# Designing a minibinder against a DUF4325 domain-containing protein

The starting design is a 64-residue minibinder that rests two helices against a DUF4325 domain-containing protein from Xanthomonadales. The target sequence may be just one domain of that protein.

Starting design: SEEELEALDQEEDALAQLLIEAIMKYDETGSEEAAREIRAILPMMKKIEAMQRKERRKLEAKKQ

Target: MVIDFENLGMPVFTGRDRGQKARHDLKLDSLAAGEVVQVRIPEETYAVTSSYFLGLFGPSVRELGGEGFEKQFQFSGPDFILSKIPDWIQRALRDKRDIFGRAP

Co-folded model of the target and the binder:
């Protein structure tokens, strides 16, 4: 599976609601264990906010753990965005109460 | 604190919304004014990111 952020909208990715909607539209809750996902973030991307990442990927991080998430989701894109992913993973693991980010 | 981190997330999203508006104006007009708005917002977002990182480290230190 390939997630290309260019297809998700403008080159600024913000809002937990928008991240959650993107998660729903991409059907990430139905992903098979061990299925590798390529996540492509365009070089022209101005920003990806913490809220957007947590809405889109937070449930996957909590389900898989940090190491499992990194194995399943392969990120490519601008270094200034990719360098934030470890911090975002830790944020997602602390937010174990984010059940509103996905259907029960 | 978790509360402070959530406040920083809200500020980050607000700046990102202003950035979207500036980019749309730039795409429609090509104006130097819109380009300057984009260049002004990006450093503000980088500052928020640094504050978020600092706040996360405080939270991790408390777990020990």
């Amino acid at each position: 599976m390939v997630i290309d952020f260019e297809n998700l909208g403008m080159p600024v990715f913000t809002g937990r609601d928008r991240g959650q909607k993107a998660r729903h539209d991409l059907k990430l809750d139905s992903l098979a264990a061990g299925e590798v996902v390529q996540v492509r973030i365009p070089e022209e991307t101005y920003a990806v906010t913490s809220s957007y990442f947590l809405g889109l990927f937070g449930p996957s991080v909590r389900e898989l753990g940090g190491e499992g998430f990194e194995k399943q989701f392969q990120f490519s894109g601008p270094d200034f965005i990719l360098s934030k992913i470890p911090d975002w993973i830790q944020r997602a693991l602390r937010d174990k109460r984010d059940i509103f980010g996905r259907a029960p | 604190s978790e509360e402070e981190l959530e406040a920083l997330d809200q500020e980050e999203d607000a700046l990102a919304q202003l950035l979207i508006e500036a980019i749309m104006k730039y795409d429609e007009t090509g104006s130097e004014e819109a380009a300057r708005e984009i260049r002004a917002i990006l450093p503000m977002m980088k500052k928020i990111e640094a504050m978020q990182r600092k706040e996360r480290r405080k939270l991790e230190a408390k777990k020990q």

All structures and effects on binding here are a model's predictions, plausible but not measured.

On the binder's first helix, Glu2 and Asp9 form salt bridges with target Arg94 and Arg91, respectively. Binder Glu12 and Asp13 hydrogen-bond to a polar patch around target Thr14, Thr49 and Ser50, and nonpolar side chains farther along meet target Val12 and Tyr46. The second helix runs back from target Tyr46, past Lys84 and Asp87, to Arg94. Each mutant is made from, and compared with, the best design so far, called the working design.

1. What happens on changing binder glutamate 12 to aspartate? The predicted effect is neutral, and the working design stays. Glu12 packs against target Thr49 and hydrogen-bonds to the side chain and backbone of Ser50. The shorter aspartate loses those bonds and only grazes Thr49, but binder Asp9 picks up a hydrogen bond to Ser50, which may compensate.

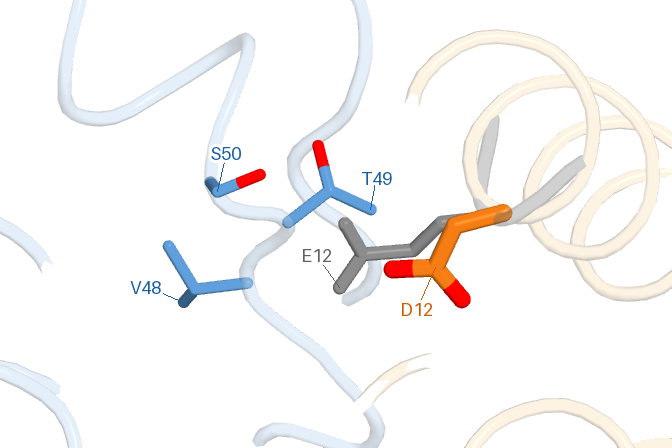
Glutamate 12 to aspartate, with the old side chain in gray, the new one in orange, and target Val48, Thr49 and Ser50 in blue. The close-ups each come from a single predicted structure, whose polar contacts are dashed; the text counts only contacts that most of the models share.

2. How does the binder fare with isoleucine 38 to leucine plus glutamine 52 to lysine? The predicted effect is strongly negative, so neither is kept. In the working design, Ile38 lies against target Tyr46 and Gln52 hydrogen-bonds to target Ser50. The mutant cannot be placed reliably on the target, and either second-helix substitution could be responsible.

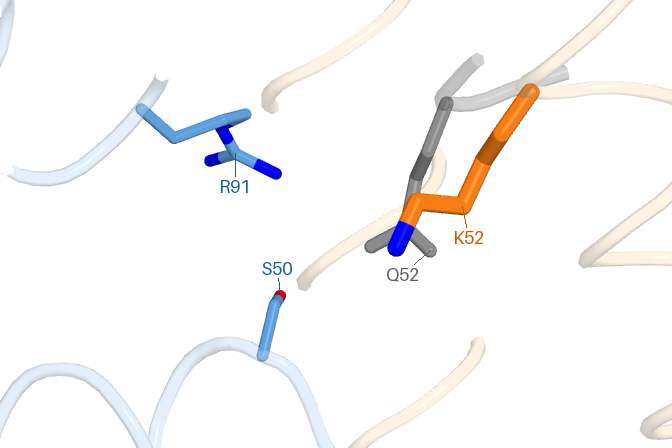
Glutamine 52 to lysine, with target Ser50 and Arg91.

3. What about glutamate 2 to lysine together with leucine 42 to methionine? This pair has a large negative predicted effect and is dropped. It puts a positive charge where Glu2 pairs with target Arg94, and alters a second-helix side chain that rests on target Tyr46. No dependable binding arrangement emerges, and this mutant alone cannot separate the two causes.

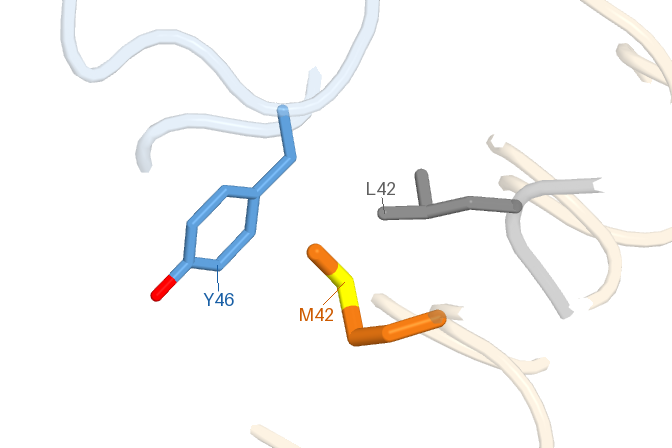
Leucine 42 to methionine, with target Tyr46.

4. Does changing arginine 53 to lysine matter? Yes, the predicted effect is negative, and arginine stays. On the second helix, Arg53 only brushes target Asp87, while lysine makes no lasting contact. The distant salt bridge between binder Glu2 and target Arg94 also disappears, which the small local change does not readily explain.

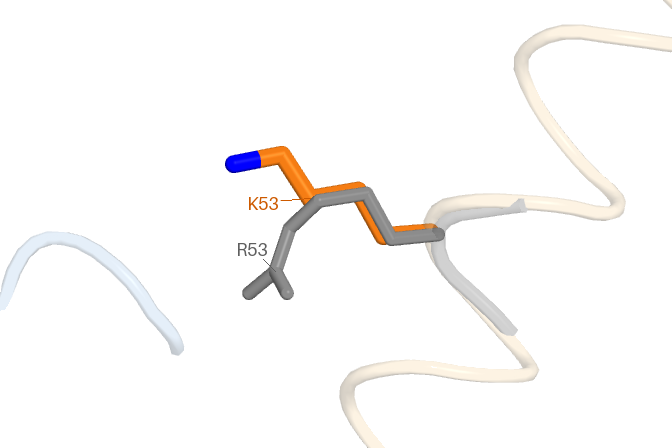
Arginine 53 to lysine, with no target residue near enough to draw.

5. What follows from aspartate 9 to lysine combined with glutamate 60 to isoleucine? The effect is predicted to be strongly negative, and both are discarded. Asp9 pairs with target Arg91, whereas Glu60 hardly reaches target Gln90. Repulsion between the new lysine and Arg91 is a plausible cause, but the mutant has no trustworthy pose and neither substitution is tested alone.

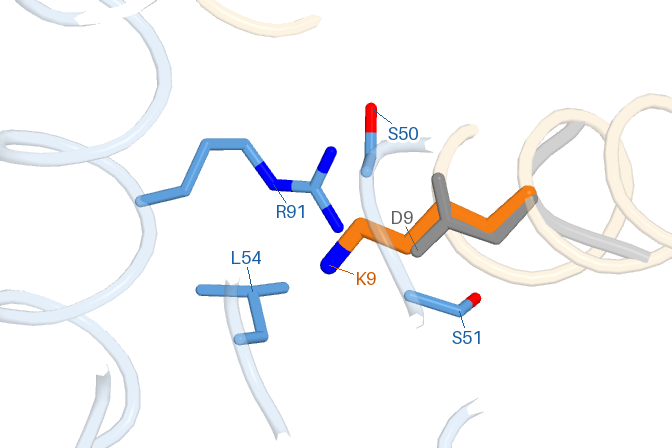
Aspartate 9 to lysine, laid onto the working design's pose, with target Ser50, Ser51, Leu54 and Arg91.

6. What does glutamate 60 to glutamine do? Its predicted effect is negligible, so the working design stands. Both side chains, near the end of the second helix, only skim target Gln90. The charge here seems to contribute little in this design.

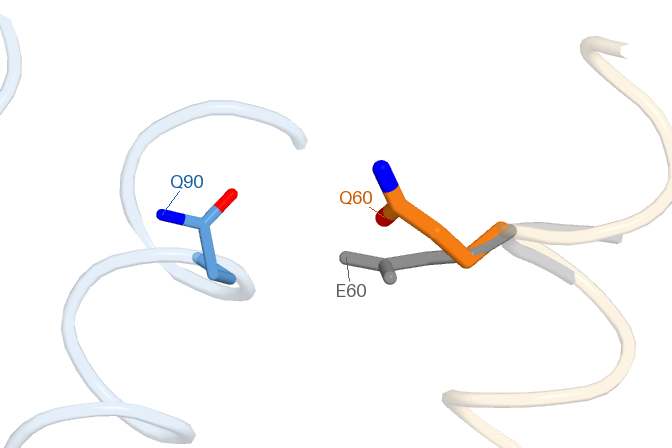
Glutamate 60 to glutamine, with target Gln90.

7. How does glutamate 2 to lysine fare by itself? The predicted effect is strongly negative, and the mutant is set aside. With the acid that pairs with target Arg94 replaced by a base, the binder finds no convincing placement, probably because like charges repel. This substitution is enough to account for mutant 3, leaving the effect of methionine 42 unknown.

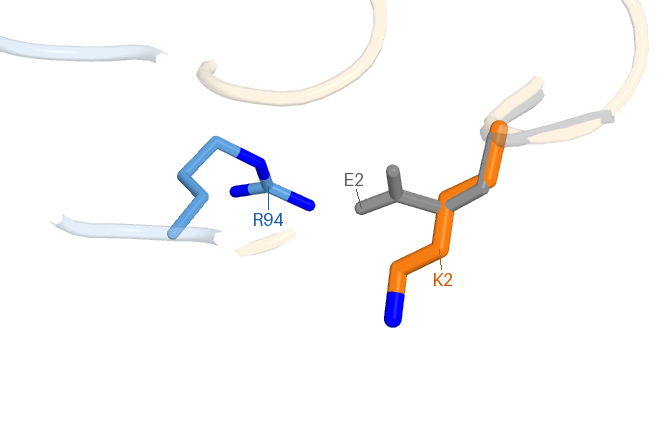
Glutamate 2 to lysine, laid onto the working design's pose, with target Arg94.

8. And glutamate 2 to valine? Here the predicted effect is negative, though less so than with lysine, and valine is not kept. It cannot form a salt bridge and scarcely meets target Arg94. The binder shifts: its Leu5 leaves target Arg91, and its Glu12 trades hydrogen bonds with target Ser50 for a salt bridge with target Lys84. This suggests that Glu2 helps hold the working design in position.

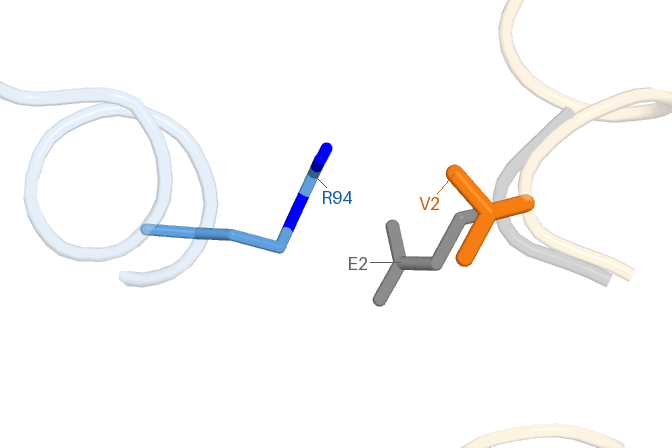
Glutamate 2 to valine, with the old binder laid onto the new pose beside target Arg94.

9. What comes of changing aspartate 9 to glutamate? A negative effect is predicted, so aspartate remains. Glutamate keeps the salt bridge with target Arg91 and adds packing against it. However, binder Asp13 loses its hydrogen bond to the backbone of target Gly15, and binder Arg56 no longer lies against Arg91. The extra length appears to disturb neighboring contacts.

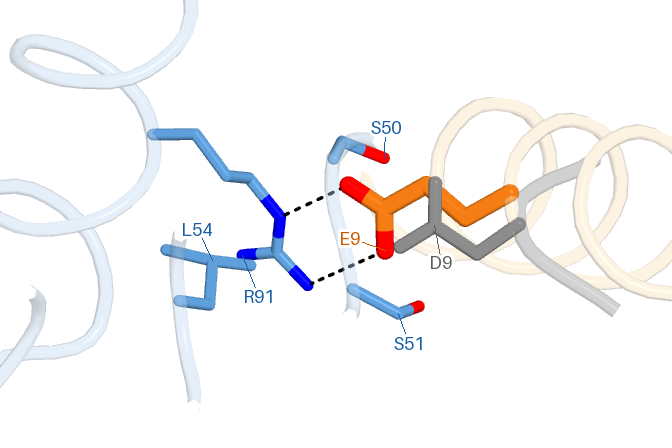
Aspartate 9 to glutamate, with target Ser50, Ser51, Leu54 and Arg91.

10. What happens with arginine 56 to leucine? The predicted effect is positive, and this mutant becomes the working design. Arg56, on the second helix, packs against target Asp87 and Arg91 and forms a salt bridge with Asp87. Leucine gives up that bridge but keeps the packing and extends it to target Gln90, while binder Glu60 gains a salt bridge with target Arg94. A compact nonpolar side chain may fit this surface better, and it avoids placing a positive charge beside Arg91.

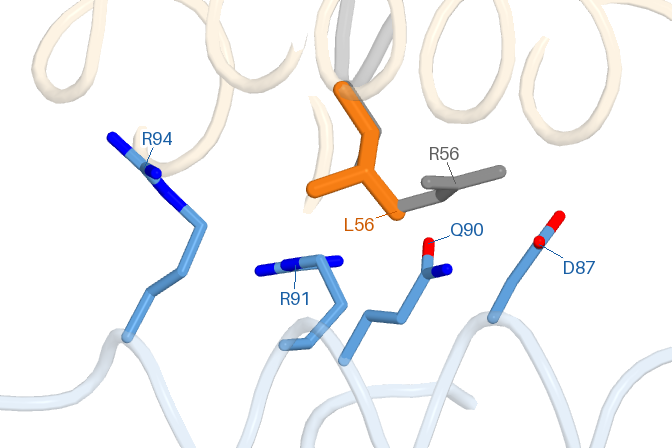
Arginine 56 to leucine, with target Asp87, Gln90, Arg91 and Arg94.

11. How about proline 43 to alanine along with arginine 53 to histidine? Together they have a positive predicted effect, and both join the working design. Arg53, which by now forms a salt bridge with target Asp87, gives way to a histidine that hydrogen-bonds to Asp87 and packs against it. Position 43 has no stable target contact either way, though alanine generally suits a helix better than proline. Either substitution, or both, could supply the gain.

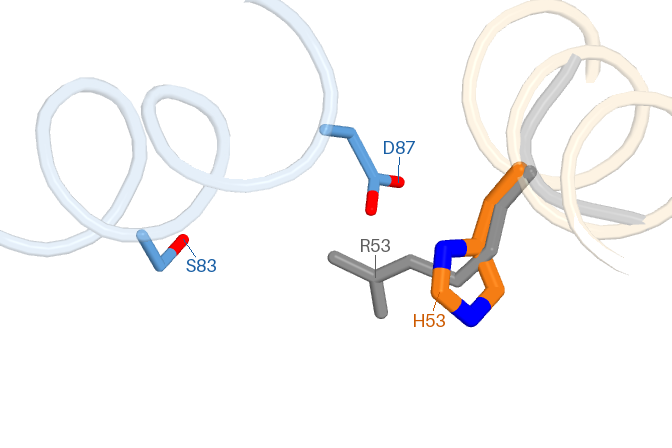
Arginine 53 to histidine, with target Ser83 and Asp87.

12. Does tyrosine 26 to phenylalanine make a difference? Essentially none is predicted, and tyrosine stays. Neither ring at this first-helix position holds a contact with the target, so the lost hydroxyl presumably has no role at the interface.

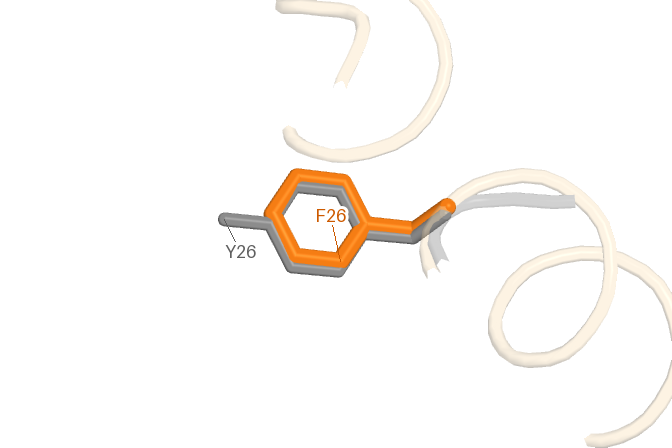
Tyrosine 26 to phenylalanine, with no target residue near enough to draw.

13. What does leucine 59 to aspartate do? Its predicted effect is negative, so leucine is retained. Leu59, late in the second helix, lies against target Arg94. Aspartate might seem a natural partner for arginine, yet it makes no persistent contact. This position probably suits nonpolar packing along the arginine side chain better than charge pairing.

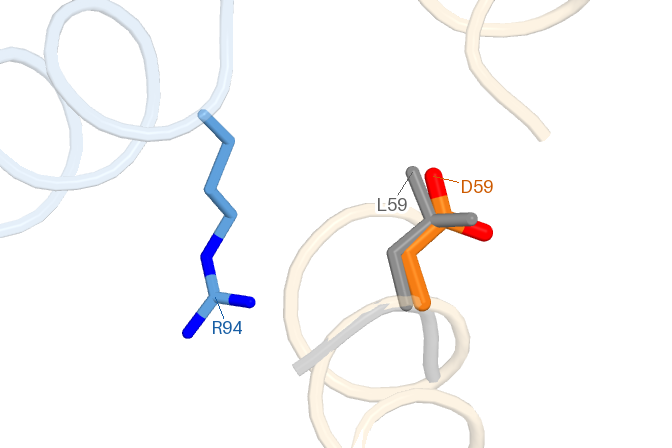
Leucine 59 to aspartate, with target Arg94.

14. What results from glutamine 10 to alanine plus glutamate 60 to leucine? The predicted effect is neutral, and neither is carried forward. Position 10, on the first helix, has no regular target partner before or after. Position 60 exchanges its salt bridge with target Arg94 for packing against target Gln90, possibly an even trade.

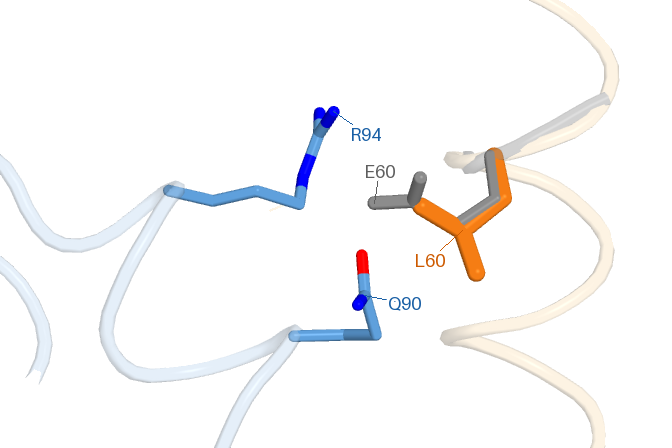
Glutamate 60 to leucine, with target Gln90 and Arg94.

15. How does methionine 51 to lysine fare? Predicted binding is about the same, and the working design keeps methionine. Neither side chain at this second-helix position engages the target steadily, which may be why the added charge is tolerated.

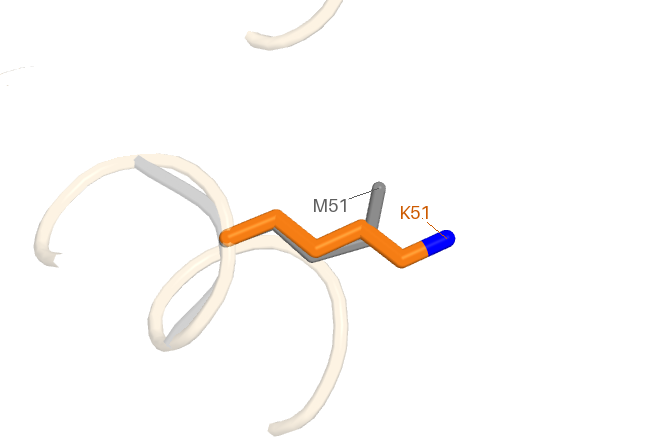
Methionine 51 to lysine, with no target residue near enough to draw.

16. What about alanine 40 to serine? The effect is predicted to be neutral, so alanine remains. Ala40 sits on the second helix without a lasting target contact, and the serine hydroxyl finds none either.

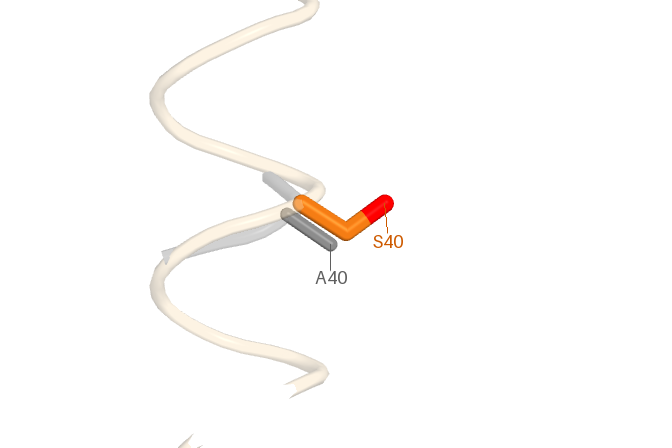
Alanine 40 to serine, with no target residue near enough to draw.

17. What happens on changing glutamate 2 to threonine? The predicted effect is positive, and threonine enters the working design. The salt bridge with target Arg94 is lost and Thr2 makes no consistent contact, so the contacts do not explain the gain. Binder Glu60 now pairs with Arg94, which may make Glu2 more dispensable than it is in mutant 8. Since valine and threonine are tested in different working designs, their opposite outcomes could reflect either the side chain or its surroundings.

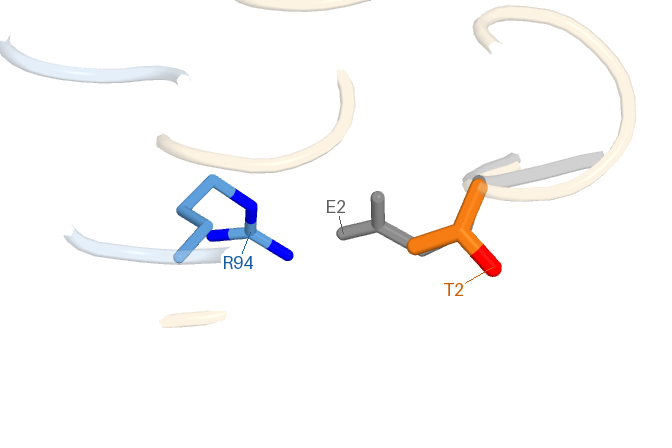
Glutamate 2 to threonine, with target Arg94.

The best design overall is mutant 17, which carries glutamate 2 to threonine, proline 43 to alanine, arginine 53 to histidine and arginine 56 to leucine. Relative to the start, the combined predicted effect is strongly positive, and the interface is modelled with confidence.

Final design: STEELEALDQEEDALAQLLIEAIMKYDETGSEEAAREIRAILAMMKKIEAMQHKELRKLEAKKQ

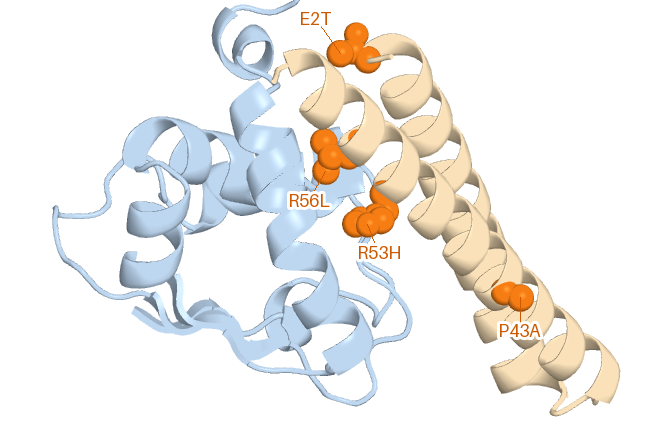
The whole final complex, with the target in pale blue, the binder in pale orange and the side chains that differ from the start as orange spheres.

What, then, does this target want from a binder? On the first helix, the predictions favor a short acid at position 9, facing target Arg91. Binder Glu12 and Asp13 supply hydrogen bonds to the patch around target Thr49 and Ser50, with aspartate tolerated at 12. Nonpolar binder residues at 16, 19, 20, 23 and 38 cover target Met10, Val12, Thr14 and Tyr46, although none is varied alone.

On the second helix, binder Glu49 pairs with target Lys84, and binder Gln52 hydrogen-bonds to target Ser50. The predictions favor leucines at 56 and 59 against the target helix from Asp87 to Arg94, even though that surface is charged. They also favor histidine 53, beside target Asp87, in combination with alanine 43. Every working design offers target Arg94 an acid, from position 2, position 60 or both, and threonine at 2 is favored with the Glu60 bridge in place.

The predictions argue against lysine at 2 and probably at 9, where it faces target arginines. They also disfavor glutamate at 9, aspartate at 59 and, in the starting design, valine at 2, lysine at 53, and leucine 38 combined with lysine 52. The substitutions tried away from the interface at 26, 40 and 51 bring no predicted benefit.